Mutating a minibinder against an ACT domain-containing protein

The target was an ACT domain-containing protein from Pseudomonadota.

Target sequence: MTATLVVALEVARALHAGDPASQLLRTIRDAGAQLYPMPAFAPGEPGERTFLIEAPPGSEAALCAKLLRMRGVEACYVKPQDAPP

Starting binder: SEEERRRIYRMLAKELIEELKKLVKKLSKRPSKKKKAKTYERVIKSLEAYLKTGKMSKSVLRNMAVAAFDVARAAQAEAEGGEGEEEEEEEG

The predicted pose of the binder on its target:
Amino acid sequence: MTATLVVALEVARALHAGDPASQLLRTIRDAGAQLYPMPAFAPGEPGERTFLIEAPPGSEAALCAKLLRMRGVEACYVKPQDAPP
Amino acid sequence: SEEERRRIYRMLAKELIEELKKLVKKLSKRPSKKKKAKTYERVIKSLEAYLKTGKMSKSVLRNMAVAAFDVARAAQAEAEGGEGEEEEEEEG
């Protein structure tokens, strides 16, 4: 199960660079998650700002909620495994 | 590693197919969105072919990235629009 993260371009550039000052990157790593950038084949393609997060099972929603409060995070989506209660 | 990346992409492809089918059903109900729905149907078939053959290509990767972006943005807009008023939006 993965989460899909979409961020503003300047935030995406920090994530691509592995910037240790990136608060977003630190938050993801502190949660024990791994970040997988999506490919982009030209500037401005959606993949440039799109990332996959593989987090410990059951922690994806809490991580997404935390990331959505941070500057530059535009979306963080976790698939429901089944219908919401 | 490349094996780990392939596993993640297969998992993503399966998830995207399911989510795109939901979006297609939604979009097909609106005449102005039929073109977008057809685009997603083609992406679904591309991802299904990837899962069946195991062949990754630049086209499949781009489809995956665009689909992941669109699914996440649609879900986020739906969550934020829970109080929502629909505004007319134009895409350039």

All structures and outcomes here are computational predictions, and none has been tested experimentally.

With p.Val66Leu and p.Arg73Gly in place, both in helix 3, the binder was predicted to underperform the parent, which at this first step was the starting design. Val66 had rested against the target's Pro46, whereas leucine only grazed it. Glycine removed a potentially repulsive charge near the target's Arg49 but made no lasting contact. It also tends to destabilize helices, which may have outweighed any electrostatic relief.

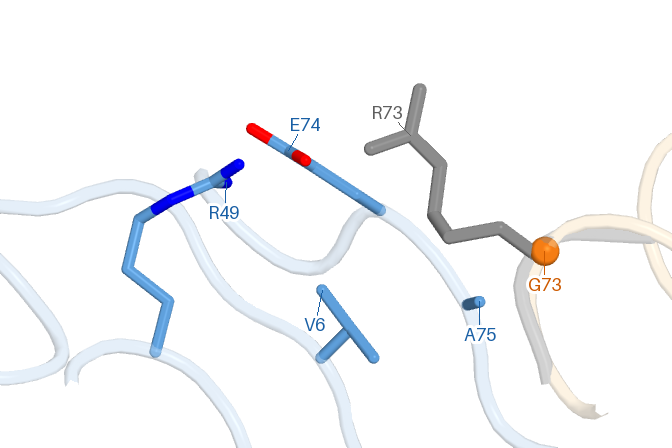
The binder's p.Arg73Gly, old side chain in gray and new residue in orange, with target Val6, Arg49, Glu74 and Ala75 in blue. Each close-up shows one of several predicted models, with close polar atoms joined by dashes; the discussion ignores those that don't recur across predictions.

For p.Tyr9Phe in helix 1 and p.Met64Phe in helix 3, the predicted verdict on binding was strongly unfavorable. Tyr9 had brushed the target's Pro37, Met38 and Pro39, and Met64 had packed against Met38. The mutant could not be placed on the target with confidence, so there were no new contacts to interpret. A rigid ring may fit poorly where methionine could flex, but the lost tyrosine hydroxyl could also have mattered.

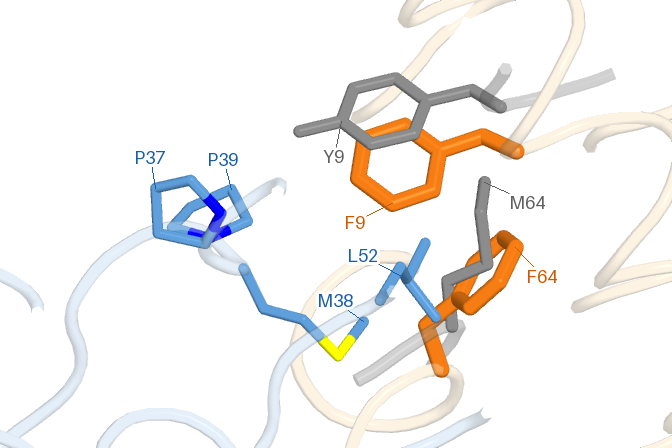
The binder's p.Tyr9Phe and p.Met64Phe beside target Pro37, Met38, Pro39 and Leu52.

The next step, p.Glu15Asp with p.Glu19Asp in helix 1, came out as a predicted gain. Position 15 gave up its hydrogen bond to the target's Thr2 but stayed against Lys79. Position 19 kept its hydrogen bond and packing with the target's Tyr77, and now formed a salt bridge with Lys79. Aspartate carries the same charge on a shorter arm, which apparently suited the distance to that lysine. Both mutations were carried into the new parent.

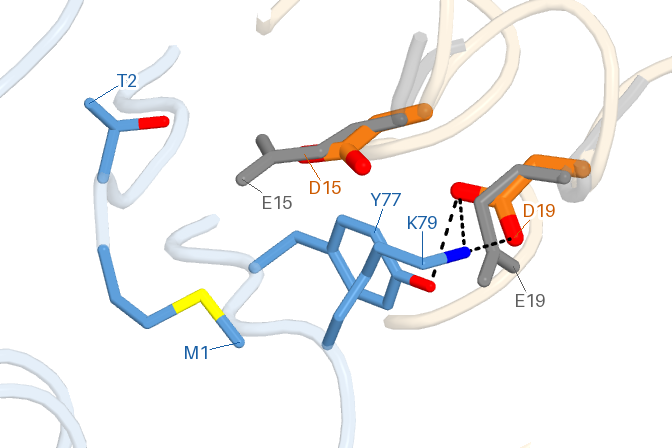
The binder's p.Glu15Asp and p.Glu19Asp with target Thr2, Tyr77 and Lys79.

Carrying p.Ile8Leu in helix 1 and p.Val66Trp in helix 3, the binder was expected to outperform the parent. Ile8 had packed only on the target's Tyr36, while leucine, which branches farther from the backbone, reached Thr2 and Leu52 as well. Trp66 made only glancing contact with the target's Pro46, less than valine had. The contacts point to Leu8, although neither mutation was tested alone. This design became the parent.

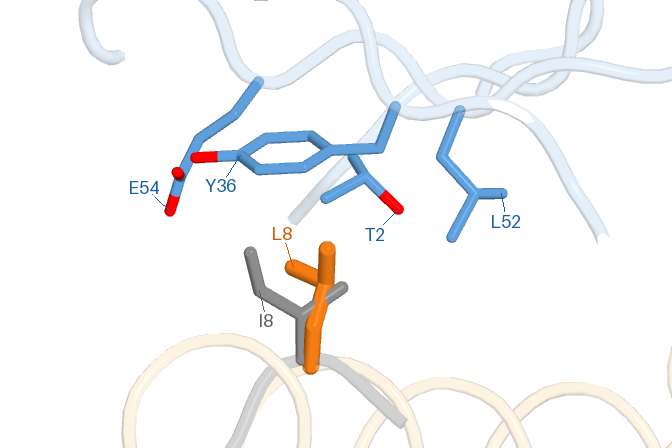
The binder's p.Ile8Leu with target Thr2, Tyr36, Leu52 and Glu54.

For p.Lys38Arg in helix 2 and p.Arg73Lys, the computed verdict was neutral, and the parent was kept. Binder position 38 had no persistent contact with the target in either form. In this parent, Arg73 lay against the target's Val6 and paired with Glu74, though it remained near Arg49. Lysine kept just the salt bridge, so the lost packing may have been offset by less repulsion.

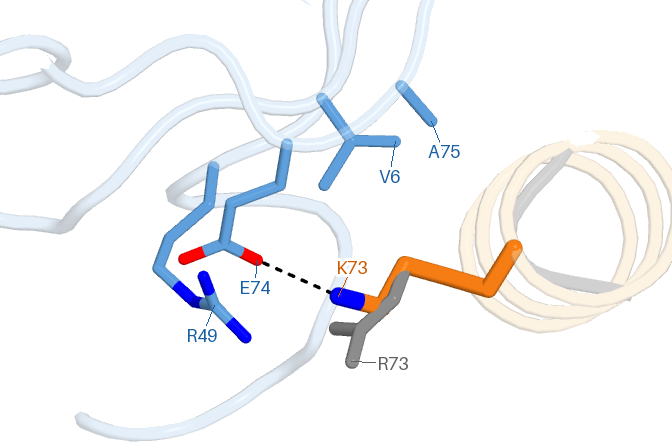
The binder's p.Arg73Lys with target Val6, Arg49 and Glu74.

Combining p.Leu12Val in helix 1 with p.Leu61Phe in helix 3 gave a predicted loss. Leu12 had spanned the target's Met38 and Leu52, but the shorter valine reached only Leu52. Leu61 had covered the target's Pro39 and Phe41, whereas phenylalanine kept only Pro39, and the binder's Lys58 also came off Phe41. Both replacements were hydrophobic, so length and shape were the likely problem.

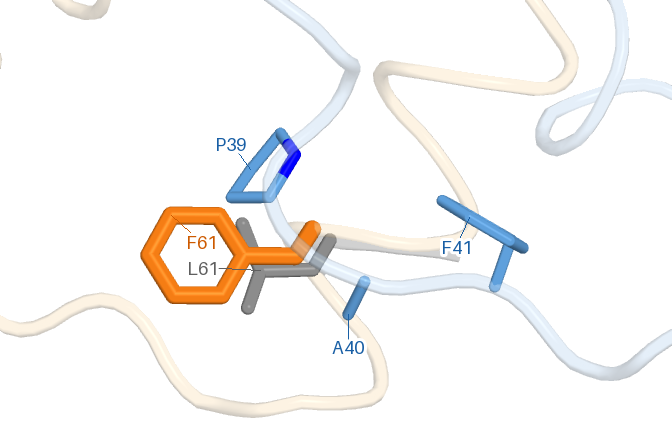
The binder's p.Leu61Phe with target Pro39, Ala40 and Phe41.

With p.Leu61Gln and p.Arg73Lys, the modelled binder fell behind the parent. Gln61 touched the target's Pro39 and Ala40 but left Phe41, as did the binder's Lys58. The binder's Met64 moved from Met38 to Pro39, which Tyr9 now also contacted. Lys73 held both Val6 and Glu74 on the target. Since that lysine had appeared in a neutral step, the polar glutamine against a hydrophobic loop was the likelier cause.

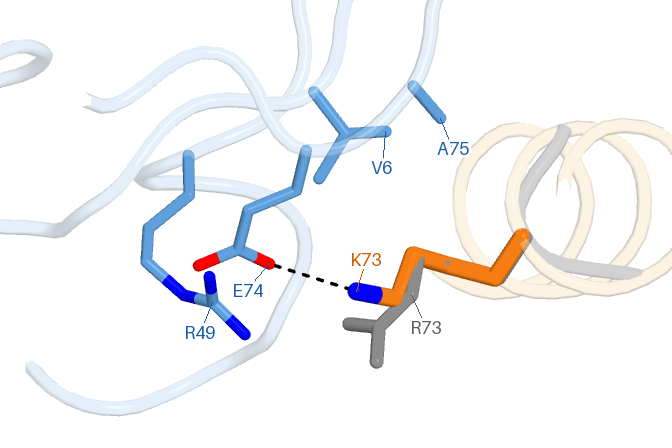
The binder's p.Arg73Lys with target Val6, Arg49, Glu74 and Ala75.

On p.Leu8Tyr and p.Lys22Tyr, both in helix 1, the prediction for binding was unfavorable. Tyr8 retained the target's Thr2 and Leu52 but lost Tyr36, suggesting that the ring fitted this spot less well than leucine. Tyr22 removed a positive charge near the target's Lys79 without finding a contact of its own, and any benefit was too small to rescue the pair.

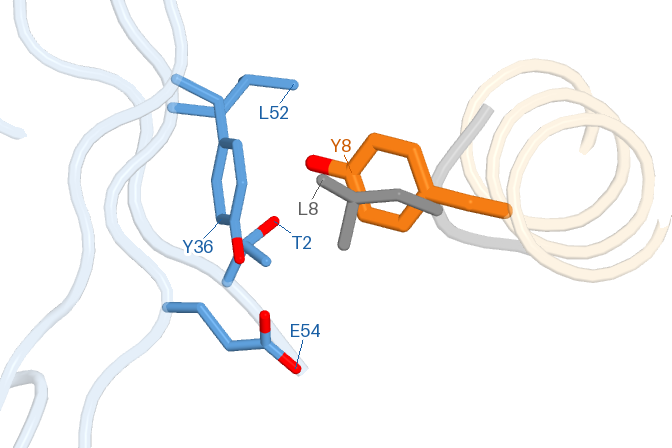
The binder's p.Leu8Tyr with target Thr2, Tyr36, Leu52 and Glu54.

The step pairing p.Met11Gly in helix 1 with p.Lys36Arg in helix 2 was computed to be about even with the parent. Neither position engaged the target consistently before or after. Met11 had touched the target's Met1 and Thr2 in the starting design but no longer did in this parent, which may explain why its side chain seemed dispensable. Neither mutation was kept.

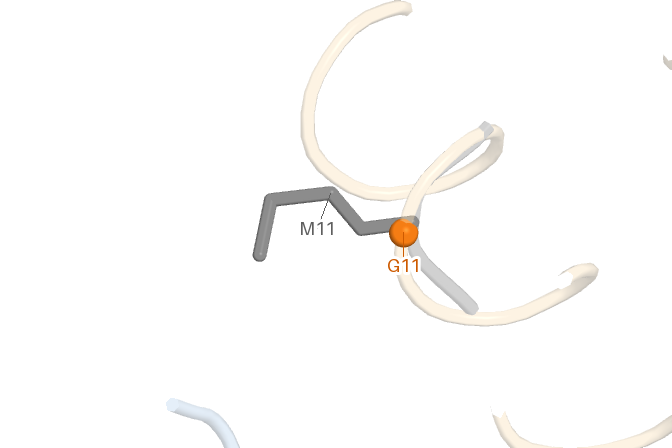
The binder's p.Met11Gly, with no target residue near enough to be drawn.

With p.Asp19Gly and p.Arg62Phe, the binder was predicted to fall far short of the parent. Glycine abandoned the target's Tyr77 and Lys79. The binder's Glu18 also lost its salt bridge to Lys79, although Asp15 gained one. In helix 3, Arg62 had lain on the target's Phe41 while pairing with Glu45, and phenylalanine merely rested against Glu45. Each mutation removed a side chain that supplied both packing and a complementary charge, a plausible reason for so large a loss.

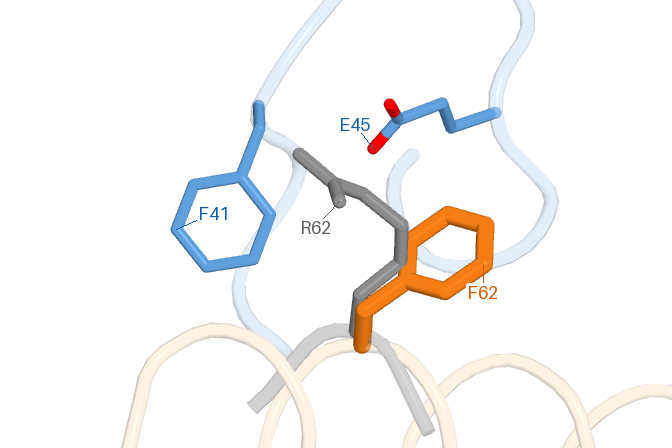
The binder's p.Arg62Phe with target Phe41 and Glu45.

For p.Leu8Tyr together with p.Lys58Val in helix 3, the modelled verdict was very unfavorable. This time Tyr8 lost the target's Tyr36 and only skimmed Thr2 and Leu52. Lys58 had packed on the target's Phe41, presumably through its long aliphatic stem, and valine made no stable contact. The binder shifted on the target, and its Met64 left Met38. Weakening both helices' contacts at once may have let it slide.

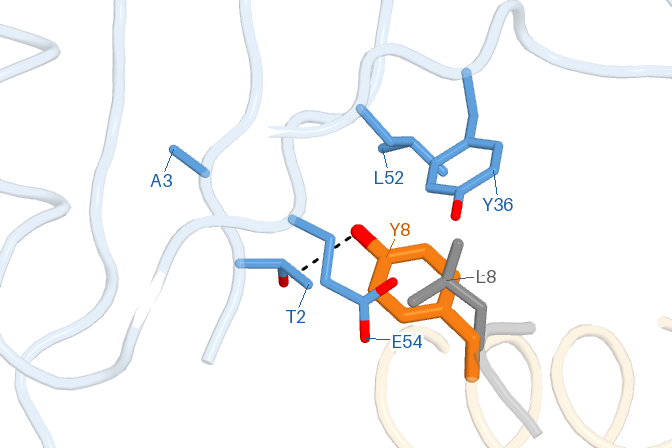
The binder's p.Leu8Tyr with target Thr2, Ala3, Tyr36, Leu52 and Glu54.

Introducing p.Leu61Pro and p.Ala72Thr into helix 3 produced a large predicted loss. Pro61 traded the target's Phe41 for Ala40 while keeping Pro39. Ala72 had sat on the target's Thr4, and threonine also touched Val6, Ala75, Cys76 and Tyr77. Elsewhere, the binder's Leu8 and Tyr9 gained contacts, including a hydrogen bond from Tyr9 to the target's Pro37 backbone, while Leu12, Glu18 and Lys58 each lost one. Proline probably strained the helix, and the extra contacts at 72 may have reflected crowding.

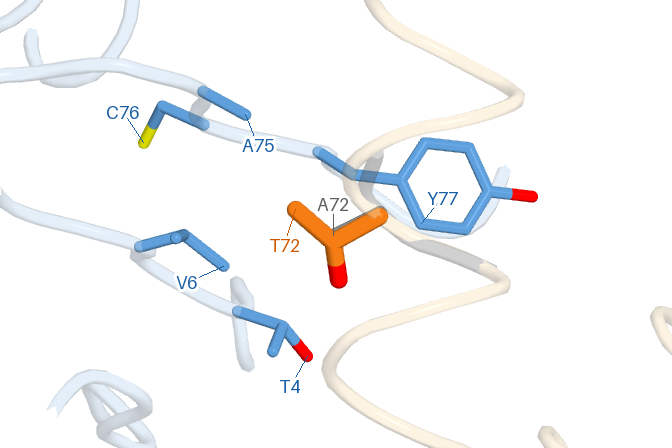
The binder's p.Ala72Thr with target Thr4, Val6, Ala75, Cys76 and Tyr77.

Bearing p.Asp15Met and p.Phe69Leu, the binder was expected to do much worse than the parent. Met15 still lay against the target's Lys79 but offered no negative charge. In helix 3, Phe69 had bridged the target's strand residue Val6 and the helical Pro46 and Arg49, and leucine failed to reach Arg49. An aromatic face can pack favorably against arginine, so both the ring and the charge may have been missed.

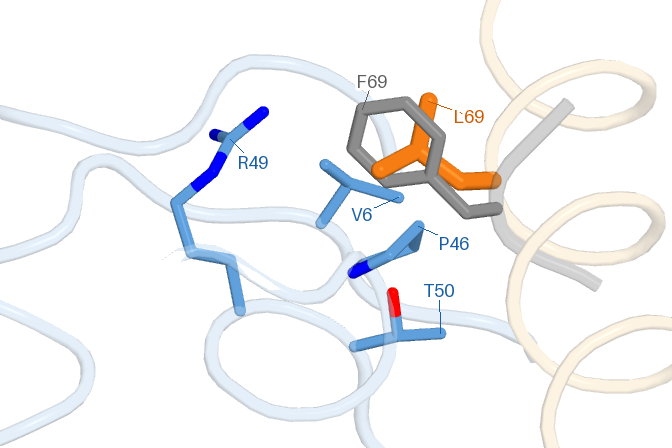
The binder's p.Phe69Leu with target Val6, Pro46, Arg49 and Thr50.

For p.Glu18Asp and p.Leu61Tyr, the computed verdict was unfavorable. Asp18 in helix 1 preserved the glutamate's packing and salt bridge with the target's Lys79, and Tyr61 touched Pro39 and Phe41 just as leucine had. With the same partners throughout, the contacts did not explain this result.

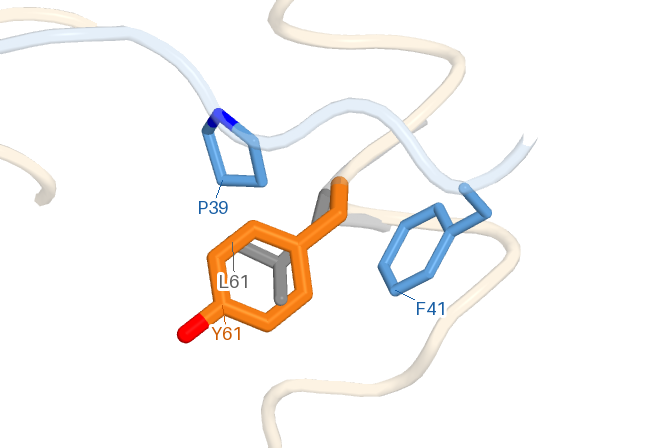
The binder's p.Leu61Tyr with target Pro39 and Phe41.

The helix 3 mutations p.Met64Ile and p.Ala68Asn registered as a predicted loss. Isoleucine largely gave up methionine's hold on the target's Met38. Ala68 had only grazed the target's Thr4 and Thr50, while asparagine hydrogen-bonded to Thr4 and packed against both it and Met38. The binder's Ala65 gained Pro39, but Glu18 and Lys22 drew away from Lys79. The new hydrogen bond apparently did not pay for the weaker packing at 64 and the broken Glu18 salt bridge.

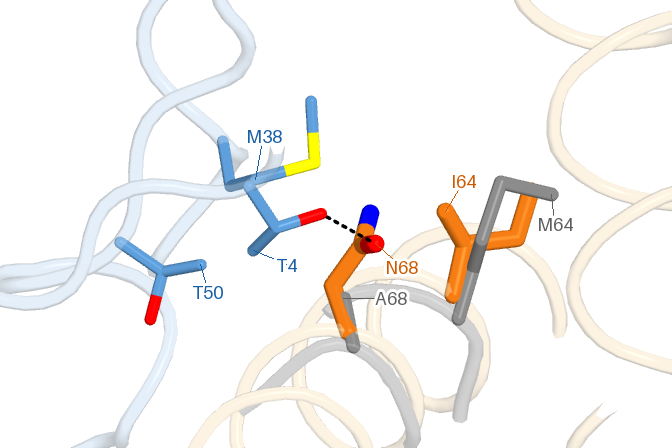
The binder's p.Met64Ile and p.Ala68Asn with target Thr4, Met38 and Thr50.

With p.Ala65Val and p.Phe69Ile in helix 3, the modelled binder trailed the parent by a wide margin. Val65 added the target's Pro46 and Gly47 to alanine's contact with Met38, but Ile69 kept only Val6, losing Pro46 and Arg49. The binder's Ala72 moved from Thr4 to Tyr77 and Tyr9 gained Met38, while Asp19 and Gln76 lost packing. This second large loss without Phe69 suggested that the ring mattered, though it was never changed alone.

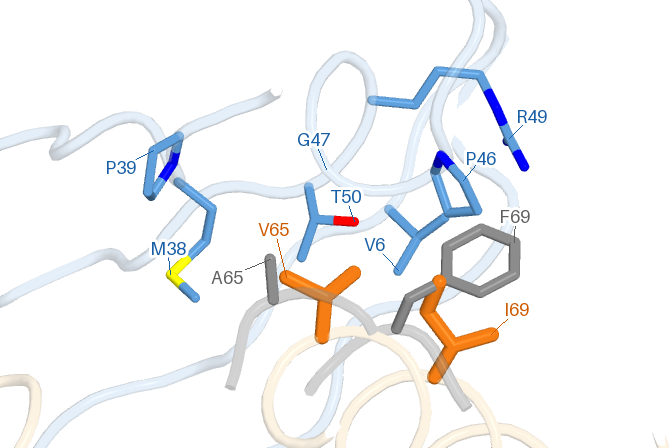
The binder's p.Ala65Val and p.Phe69Ile with target Val6, Met38, Pro46, Gly47 and Arg49.

Turning to p.Leu8Val and p.Val71Ile, the binding prediction was unfavorable. Val8 touched only the target's Tyr36, much as isoleucine had, and let go of Thr2 and Leu52. Ile71 in helix 3 stayed on the target's Tyr77, but the binder's Asp19 no longer packed there. Valine was probably too short at 8, and the larger residue at 71 may have disturbed the arrangement around the tyrosine.

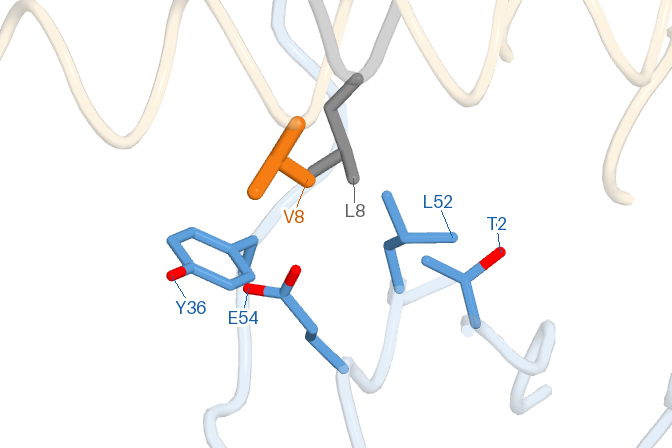
The binder's p.Leu8Val with target Thr2, Tyr36, Leu52 and Glu54.

Together, p.Leu8Thr and p.Arg73Gly amounted to a large computed loss. The short, polar threonine lost leucine's contacts with the target's Thr2, Tyr36 and Leu52, and only brushed Glu54. Gly73 surrendered the packing on the target's Val6 and the salt bridge to Glu74, leaving a faint touch on Ala75. Relieving the repulsion from Arg49 apparently counted for little beside these losses.

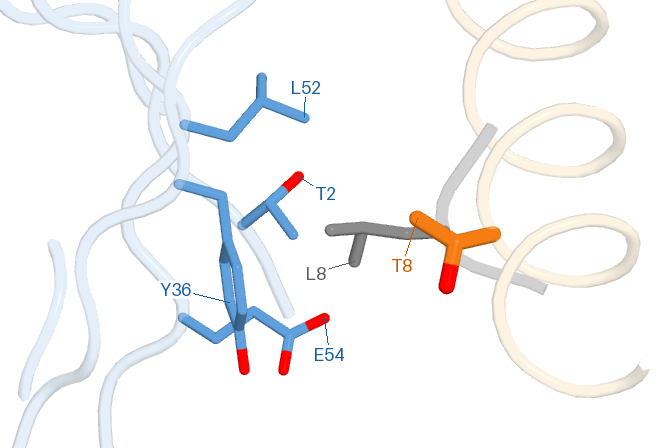
The binder's p.Leu8Thr with target Thr2, Tyr36, Leu52 and Glu54.

With p.Arg62His and p.Gln76Met in helix 3, the binder was predicted to underperform the parent. Histidine, shorter than arginine and mostly uncharged, scarcely reached the target's Phe41 and Glu45 and made no salt bridge. Met76 packed on the target's Leu68 and Ala75 as glutamine had, so position 62 seemed the more likely cause.

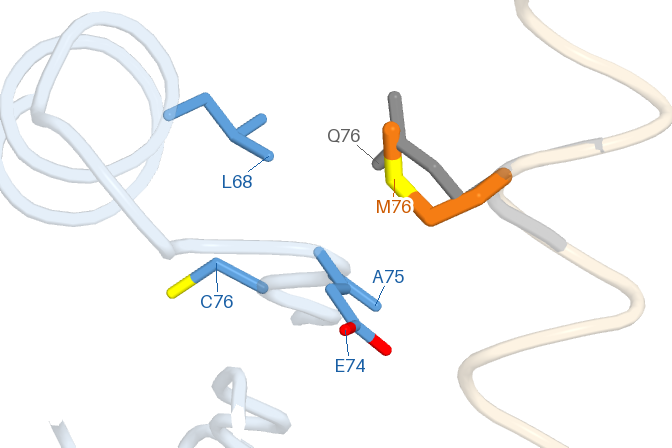
The binder's p.Gln76Met with target Leu68, Glu74, Ala75 and Cys76.

The best design was therefore the parent from the fourth step, carrying p.Ile8Leu, p.Glu15Asp, p.Glu19Asp and p.Val66Trp. It was predicted to bind far better than the starting design, with a confidently modelled interface.

Final binder: SEEERRRLYRMLAKDLIEDLKKLVKKLSKRPSKKKKAKTYERVIKSLEAYLKTGKMSKSVLRNMAWAAFDVARAAQAEAEGGEGEEEEEEEG

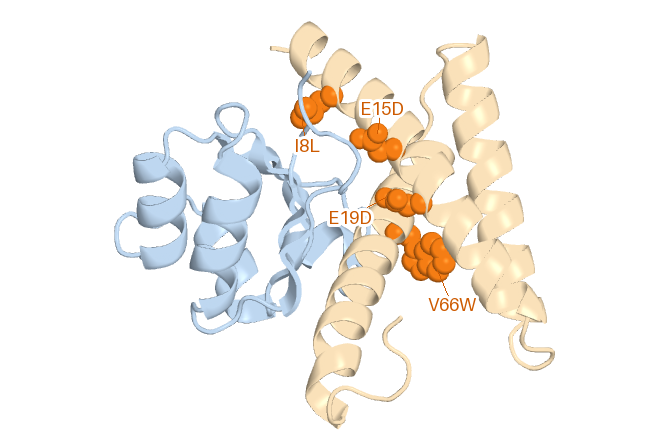
The final complex, with the target in pale blue, the binder in pale orange and side chains that differ from the start as orange spheres.

Because mutations came in pairs, the preferences at single positions remain inferences. In helix 1, the predictions favored leucine at 8 against the target's Thr2, Tyr36 and Leu52, and leucine at 12 across Met38 and Leu52. They also favored an acidic cluster of Asp15, Glu18 and Asp19 around the target's Lys79, with Asp19 hydrogen-bonded to Tyr77.

In helix 3, they favored Lys58, Leu61 and Arg62 around the target's Phe41, with the arginine also reaching Glu45, and a flexible methionine at 64 on Met38. Position 69 appeared to need an aromatic ring across the target's Val6, Pro46 and Arg49, and position 73 a long cation, arginine or lysine, for Glu74. Small residues at 65, 68, 71 and 72 fared better than the larger ones tried, while binder positions 11, 36 and 38 seemed tolerant.

The predictions argued against shortening the leucines or replacing them with rings or polar groups, removing the charges at 19, 62 or 73, and putting glycine or proline at contact positions. Added contacts did not help in the models when they came with the loss of existing packing or salt bridges.